The target is the transcription modulator YdgT from Salmonella paratyphi A.

Target sequence: MTVQDYLLKFRKISSLESLEKLFDHLNYTLTDDMDIVNMYRAADHRRAELVSGGRLFDVGQVPQSVWRYVQ

Starting antibody Fv, with heavy and light chains each numbered sequentially: VH: QITLKESGPTLVKPTQTLTLTCTFSGFSLRMKYTRFSWIRQPPGKALEWLASIINTDNRLYNPSLKSRLTVTKDTSKNQVVLTMTNMDPVDTATYYCARTIHWPIQYWGQGTLVTVSS VL: DIQMTQSPSSLSTSVGDRVTITCRASQDLRKFVAWYQQKPGKAPKLLIYDGNYLHSGVASRFSGSGSGTDFTFTISSLQPEDVATYFCQQSGYRGRTFGQGTKLEIK

Co-folded model of the target and the binder:
């Protein structure tokens, strides 16, 4: 699955708590390194969206100023 | 502003265990998705990744060094700790801690030179 | 284990010249390569990520291109402050693998 595919899965979630539950589940069940990295990229992207009040960004377009809030 | 600072001994004898601490400011280790790496650089040589903390309990280690490395996190002190056993003169390097979002390393500490000699 | 082979190992050129540095990966990385600048006695600084994205605050004369296994880093017009060692790094897999570096000097 691509970064975009995982991002769409994470976009069904509106809280950091629920995001981290789904992330933990995927981290334990995925075995393919490319899927794992794509999932990690999507999870970081969704964390950035959620800390921006739910603002959506295209993949690769999260502003640098937003990343400081992803703690 | 995010800052990272490495601390620990600058001189270690062969066979000893190295313990390095990275102290963070400008963010909290209490966040589950905070990620960190340890990277070293021998004088005049390439960067070598040692280990990463991915999330709360997931650790990744360089396979060639895995038996010698342990990384831990202390969220109450905002610290990440590297332990490397059985040090040898070839392990002489500048050791960096870094905050990563998977692969791009956006924040690096200043580095600390560790010399391994008798 | 991903190998990153960087070339050239050193390069000497003139201010204003175009500089090109390449990295070859042992496996398909898609676009997931980062490029770092390191000056003597300093930590590396991120310049380019995900193949061709410019990190915040980085001058527009720096660029990256390529996908798959072959990646290129370019300085369009070399400036005196660009004297440094440059490293590629794979970001398509969970580990970290760096190229051996390219030392850039001015003639």
């Amino acid at each position: 699955m691509t970064v975009q595919d995982y991002l769409l899965k994470f976009r069904k979630i509106s809280s950091l708590e629920s995001l981290e539950k789904l992330f933990d589940h995927l981290n334990y069940t995925l075995t393919d390194d490319m899927d794992i990295v794509n999932m990690y990229r999507a999870a970081d992207h969704r964390r950035a969206e959620l800390v921006s009040g739910g603002r959506l960004f295209d993949v690769g377009q999260v502003p640098q100023s937003v990343w400081r809030y992803v703690q | 502003q995010i800052t990272l600072k490495e601390s620990g001994p600058t001189l270690v004898k062969p066979t000893q265990t190295l313990t390095l601490t990275c102290t963070f400011s400008g963010f909290s280790l209490r966040m589950k998705y905070t990620r960190f790496s340890w990277i070293r650089q021998p004088p005049g040589k390439a960067l070598e990744w040692l280990a990463s903390i991915i999330n709360t309990d997931n650790r990744l280690y360089n396979p060639s060094l895995k038996s010698r490395l342990t990384v831990t996190k202390d969220t109450s002190k905002n610290q990440v700790v590297l332990t490397m056993t059985n040090m040898d003169p070839v392990d002489t390097a500048t050791y960096y801690c870094a905050r990563t979002i998977h692969w791009p390393i956006q924040y690096w500490g200043q580095g600390t030179l560790v010399t391994v000699s008798s | 284990d991903i190998q990153m082979t960087q070339s050239p190992s050193s390069l000497s050129t003139s201010v204003g010249d175009r500089v090109t540095i390449t990295c070859r990966a042992s496996q398909d990385l898609r676009k997931f390569v980062a490029w770092y600048q390191q000056k003597p006695g300093k930590a590396p600084k991120l310049l380019i990520y995900d193949g061709n994205y410019l990190h915040s605050g980085v001058a527009s004369r720096f660029s990256g291109s390529g996908s798959g296994t072959d990646f290129t880093f370019t300085i369009s017009s070399l400036q005196p402050e660009d004297v440094a060692t440059y490293f590629c790094q794979q970001s398509g897999y969970r580990g970290r693998t760096f190229g051996q570096g390219t030392k850039l000097e001015i003639k």

All structures and outcomes described here were predicted by computation, not measured.

## Light Asp50

Glutamine in place of light Asp50, in CDR-L2, was expected to hurt badly. The aspartate had formed a salt bridge with target Arg41, and the candidate could not be placed reliably on the target. A neutral amide cannot balance arginine's positive charge, which probably explained the loss.

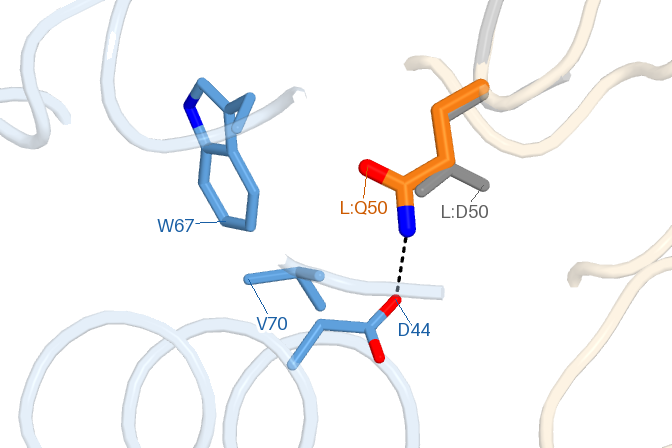
Glutamine (orange) in place of light Asp50 (gray), with target Asp44, Trp67 and Val70 (blue) and the old binder overlaid on the new pose. Each close-up shows one of several predicted models, with close polar atoms joined by dashes; the text counts only contacts that most of the models share.

## Heavy Tyr33

Threonine in place of heavy Tyr33, in CDR-H1, was expected to make little difference. The ring had rested against target Glu20, Arg47, Val70 and Gln71. Threonine kept the Arg47 contact and hydrogen-bonded to the Val70 backbone, while other heavy residues reached Glu20 and Gln71, perhaps compensating. Tyrosine stayed.

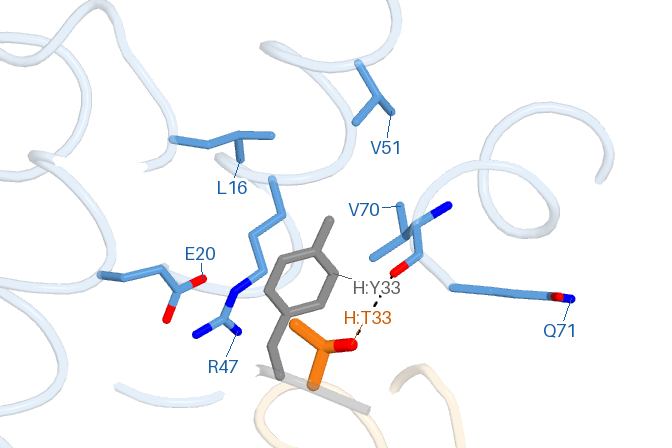
Threonine in place of heavy Tyr33, with target Glu20, Arg47, Val70 and Gln71.

## Heavy Trp103, light Phe32 and Tyr53

This candidate put phenylalanine in place of heavy Trp103, valine in place of light Phe32 and threonine in place of light Tyr53. Together they were expected to hurt. Trp103, in CDR-H3, had lain against target Val37 and Arg41, Phe32 had also met Arg41, and Tyr53 had grazed target Gly60 and Gln61. With all three aromatics made smaller, no dependable pose emerged, and the cause could not be isolated.

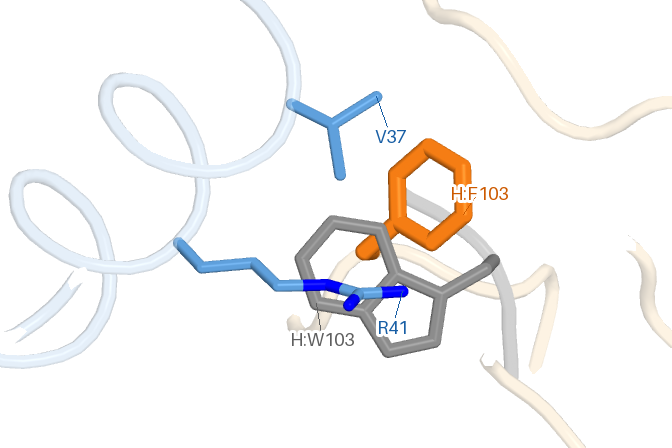
Phenylalanine in place of heavy Trp103, with target Val37 and Arg41.

## Heavy Arg35, light Phe32 and Asp50

Lysine in place of heavy Arg35, glutamine in place of light Phe32 and tyrosine in place of light Asp50 were expected to hurt severely. Arg35 had formed a salt bridge with target Asp44, while both light residues had engaged target Arg41. The new placement was uncertain. Losing Asp50 may have been enough, given the first candidate.

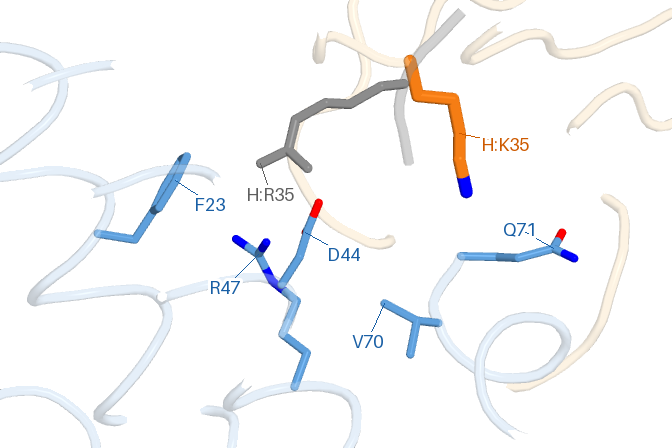
Lysine in place of heavy Arg35, with target Phe23, Asp44 and Arg47.

## Heavy Asn55 and Trp103, light Ser91

With glycine in place of heavy Asn55, phenylalanine in place of heavy Trp103 and glycine in place of light Ser91, little net change was expected. The glycines gave up packing against target Phe23 and hydrogen bonds to target Arg41, respectively, while phenylalanine settled against target Tyr40 and Arg41. The pose shifted, with gains and losses that may have cancelled. The baseline was kept.

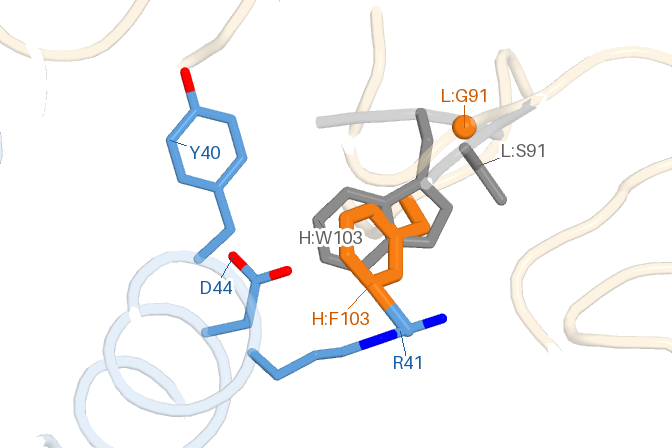
Phenylalanine in place of heavy Trp103 and glycine in place of light Ser91, with target Tyr40, Arg41 and Asp44 and the old binder overlaid.

## Light Ser91

Aspartate in place of light Ser91, in CDR-L3, was expected neither to help nor to hurt. The backbone hydrogen bond to target Arg41 survived, and the side-chain hydrogen bond became a salt bridge. Since light Asp50 already paired with that arginine, another acid may have had little to add. It was not carried forward.

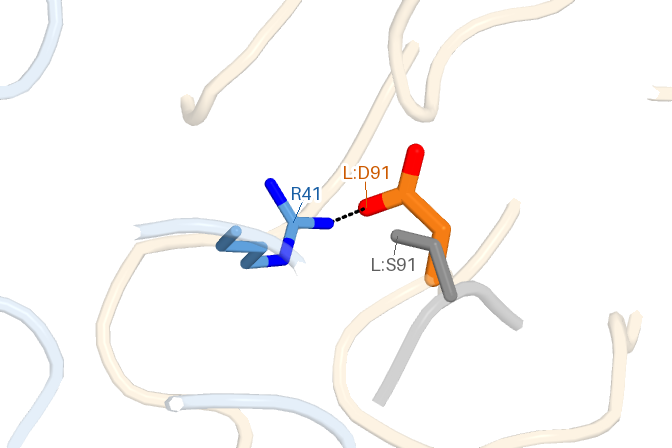
Aspartate in place of light Ser91, with target Arg41.

## Heavy Asn58

Glutamine in place of heavy Asn58, in CDR-H2, was expected to help greatly. Asparagine had hydrogen-bonded to target Asn27, and glutamine kept that bond while adding another to target Tyr40. It carries the same amide on a chain one carbon longer, and the extra reach probably let it span both partners. This candidate became the baseline.

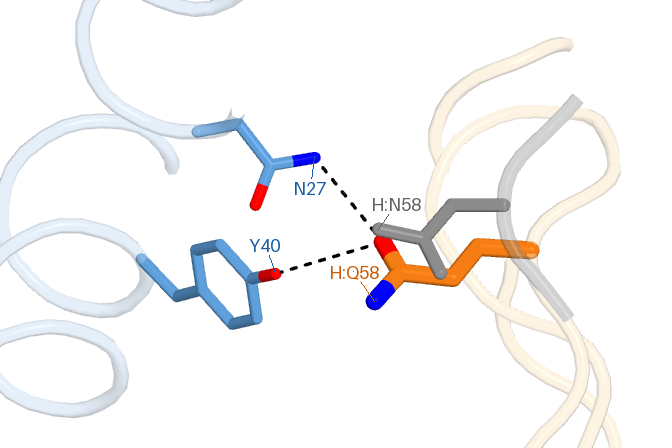
Glutamine in place of heavy Asn58, with target Asn27 and Tyr40.

## Heavy Met31 and Asn55, light Tyr93

Next came leucine in place of heavy Met31, glycine in place of heavy Asn55 and valine in place of light Tyr93, a combination expected to hurt. Leucine preserved the contact with target Gln71. Glycine, however, lost a hydrogen bond to target Tyr40 and only brushed Phe23, and valine gave up the tyrosine's packing against target Asp33 and Met34. Thinner contact at either site could have been responsible.

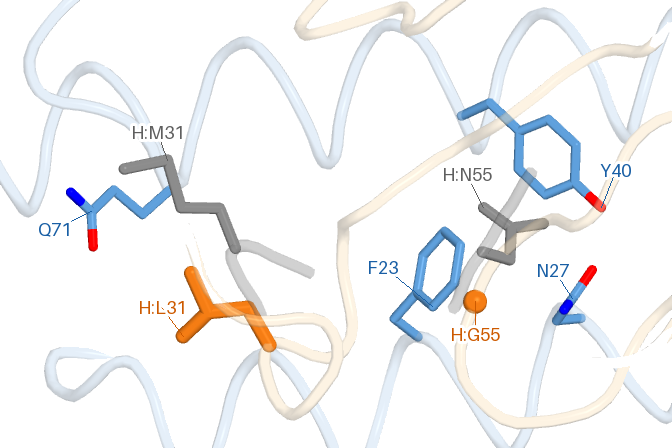
Glycine in place of heavy Asn55 and leucine in place of heavy Met31, with target Phe23, Asn27, Tyr40 and Gln71.

## Heavy Tyr33, light Gly92 and Tyr93

Serine in place of heavy Tyr33, leucine in place of light Gly92 and serine in place of light Tyr93 were expected to hurt a great deal. The candidate removed the rings that had covered target Glu20 and Arg47 at one site and Asp33 and Met34 at another, and added bulk where glycine had skimmed target Met34 and Val37. No trustworthy pose was available to separate these effects.

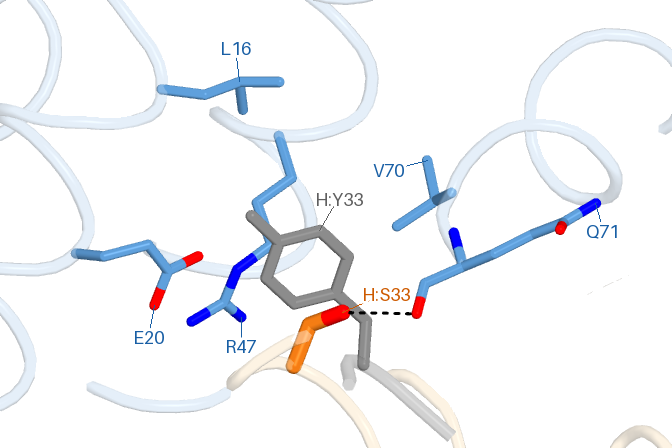
Serine in place of heavy Tyr33, with target Glu20, Arg47, Val70 and Gln71.

## Light Gly92

On its own, threonine in place of light Gly92 was expected to hurt sharply. This CDR-L3 glycine had made only glancing contact with target Met34 and Val37, yet replacing it left the antibody's position unresolved. The loop may have needed glycine's small size or its unusual freedom of backbone angles.

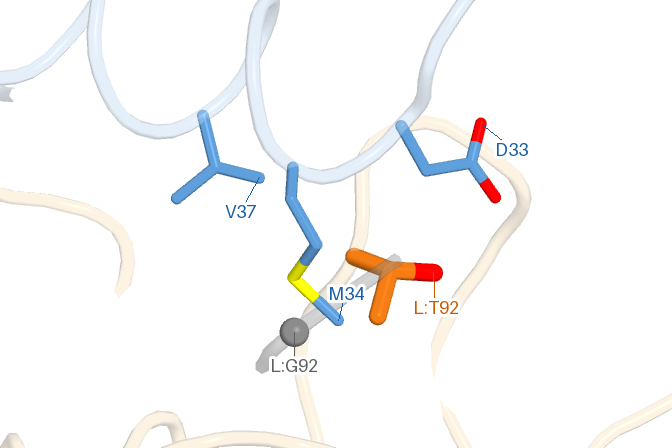
Threonine in place of light Gly92, with target Asp33, Met34 and Val37 and the old binder overlaid.

## Heavy Met31 and Asn55, light Tyr93 revisited

Threonine in place of heavy Met31, with serine in place of both heavy Asn55 and light Tyr93, was expected to hurt, though with some doubt. Threonine added a hydrogen bond to the backbone of target Gln71. Heavy Ser55 traded target Phe23 and Tyr40 for a bond to Asn27, and light Ser93 kept target Asp33 but lost Met34. The new polar contacts perhaps failed to repay the lost packing.

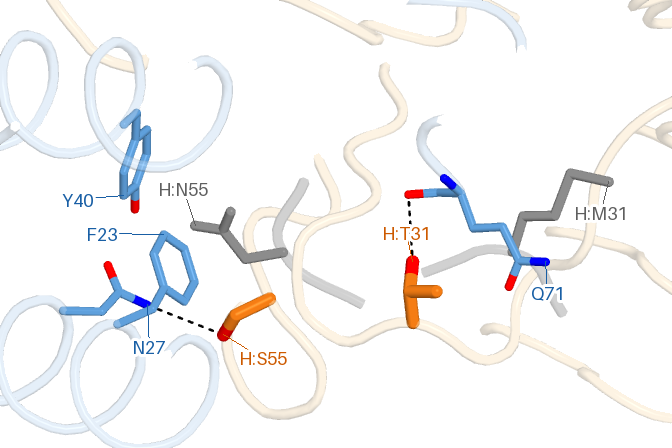
Serine in place of heavy Asn55 and threonine in place of heavy Met31, with target Phe23, Asn27, Tyr40 and Gln71.

## Heavy Trp103, light Arg30 and Asp50

A candidate with valine in place of heavy Trp103, asparagine in place of light Arg30 and tyrosine in place of light Asp50 was expected to hurt badly. Trp103 had covered target Val37, Tyr40 and Arg41, Arg30 had hydrogen-bonded to target Asn38, and Asp50 had paired with Arg41. The new contacts were too uncertain to read, but the result matched the other candidates lacking Asp50.

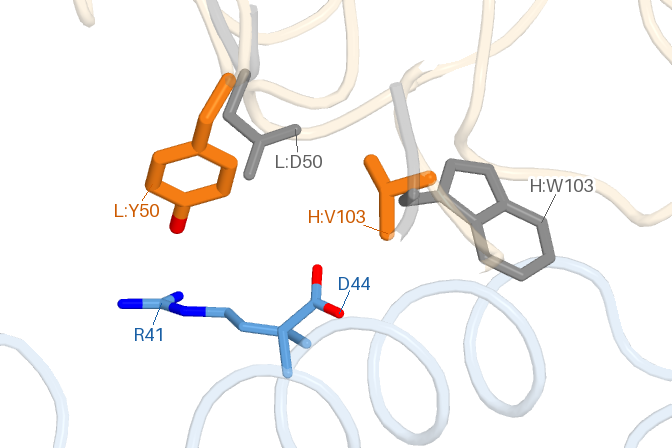
Valine in place of heavy Trp103 and tyrosine in place of light Asp50, with target Arg41 and Asp44 and the old binder overlaid.

## Heavy Lys32 and Trp103, light Ser91

Serine in place of heavy Lys32, glutamine in place of heavy Trp103 and leucine in place of light Ser91 were together expected to help. Glutamine stayed against target Arg41 and exchanged packing on Val37 and Tyr40 for a hydrogen bond to Asp44. Serine dropped the lysine's contacts with target Glu20 and Gln71, and leucine lost the hydrogen bonds to Arg41.

Elsewhere, heavy Ile54, heavy His102 and light Tyr49 gained packing against target Phe23, Asp44 and Gln64, respectively. The benefit may have come from this wider adjustment, and no single substitution could be credited. All three entered the baseline.

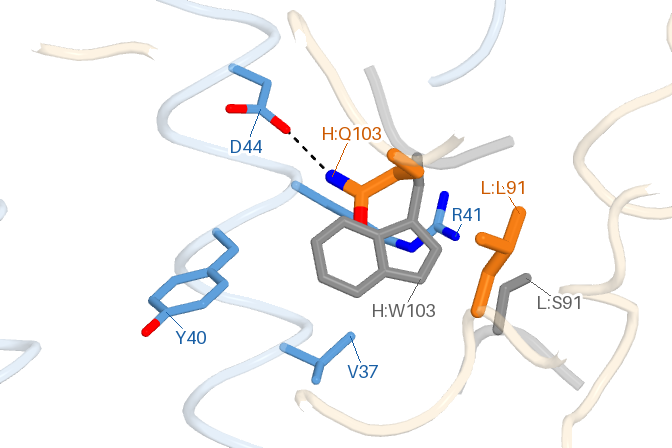
Glutamine in place of heavy Trp103 and leucine in place of light Ser91, with target Val37, Tyr40, Arg41 and Asp44.

## Heavy Arg35

Valine in place of heavy Arg35, in CDR-H1, was expected to hurt severely. The arginine had paired with target Asp44 while sitting near the like charge of target Arg47. Valine made no lasting contact, and heavy Gln103 also lost its bond to Asp44. The salt bridge was apparently worth more than any relief from repulsion.

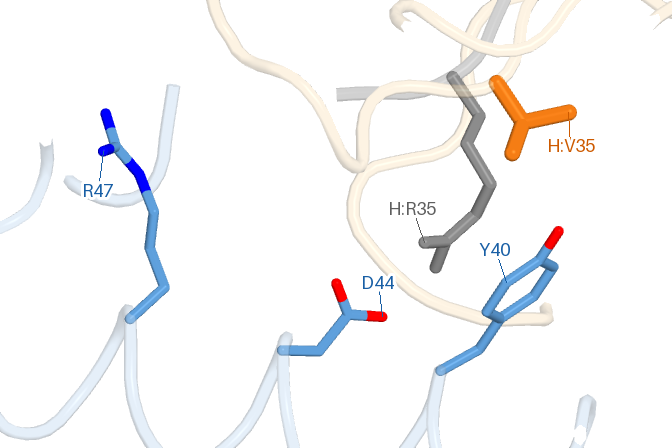
Valine in place of heavy Arg35, with target Tyr40, Asp44 and Arg47.

## Light Gly92 revisited

Putting valine in place of light Gly92 was expected to hurt greatly. Valine packed against target Val37, which glycine had only grazed, but heavy Arg35 lost its salt bridge to target Asp44 and heavy Ile54 left target Tyr40. As with threonine, a side chain here seemed to disturb how the whole antibody sat.

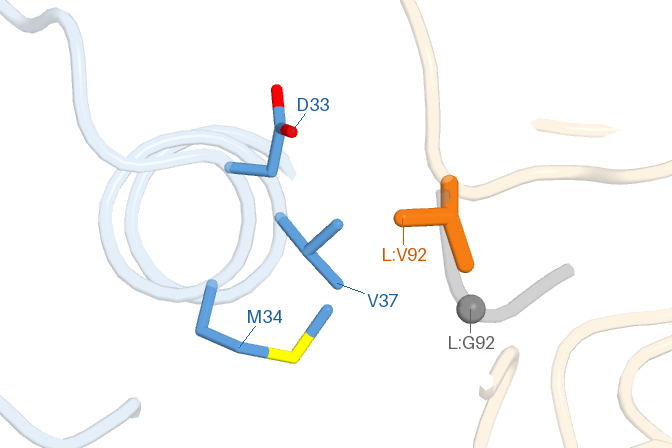
Valine in place of light Gly92, with target Asp33, Met34 and Val37.

## Heavy Gln103

Phenylalanine in place of heavy Gln103 was expected to help slightly. It gave up the hydrogen bond to target Asp44 but lay across target Val37, Tyr40 and Arg41, whose nonpolar portions suit a flat ring. Light Leu91 also gained a backbone hydrogen bond to Arg41. The small margin suggested a nearly even trade, and the substitution was kept.

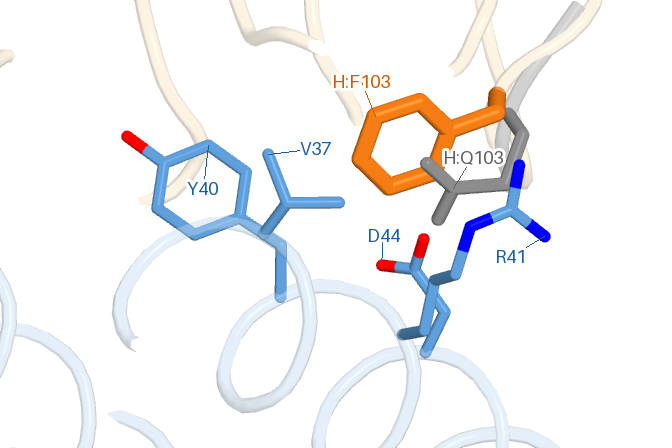
Phenylalanine in place of heavy Gln103, with target Val37, Tyr40, Arg41 and Asp44.

## What YdgT wants from a binder

That last candidate was the best overall, predicted to be far better than the start. It carried serine in place of heavy Lys32, glutamine in place of heavy Asn58, phenylalanine in place of heavy Trp103 and leucine in place of light Ser91.

Final sequence: VH: QITLKESGPTLVKPTQTLTLTCTFSGFSLRMSYTRFSWIRQPPGKALEWLASIINTDQRLYNPSLKSRLTVTKDTSKNQVVLTMTNMDPVDTATYYCARTIHFPIQYWGQGTLVTVSS VL: DIQMTQSPSSLSTSVGDRVTITCRASQDLRKFVAWYQQKPGKAPKLLIYDGNYLHSGVASRFSGSGSGTDFTFTISSLQPEDVATYFCQQLGYRGRTFGQGTKLEIK

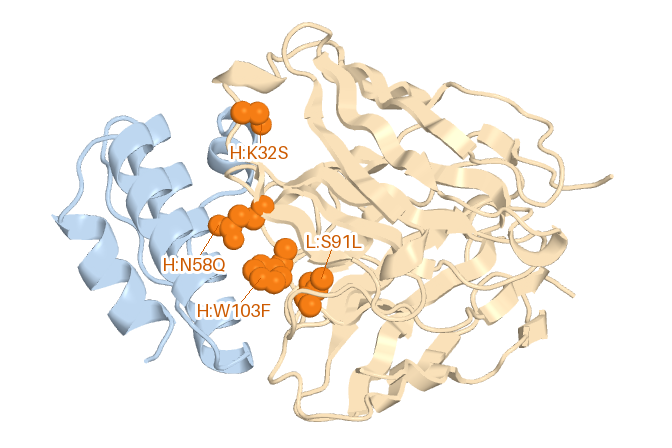
The final complex, with the target pale blue, the binder pale orange and side chains that differ from the start as orange spheres.

The predictions favored matching the charges on the helix that bears target Arg41 and Asp44, with aspartate at light 50 and arginine at heavy 35. They also favored glutamine at heavy 58, long enough to reach both target Asn27 and Tyr40, which gave the clearest single gain. At heavy 103, phenylalanine against target Val37, Tyr40 and Arg41 had a slight edge over glutamine.

Heavy 33 tolerated threonine, and light 91 accepted varied side chains. Keeping heavy Asn55 and the rings of light Phe32 and Tyr93 looked prudent, although these were changed only in combinations. The predictions argued most strongly against removing either the light Asp50 or heavy Arg35 salt bridge, and against replacing light Gly92, however little it touched the target.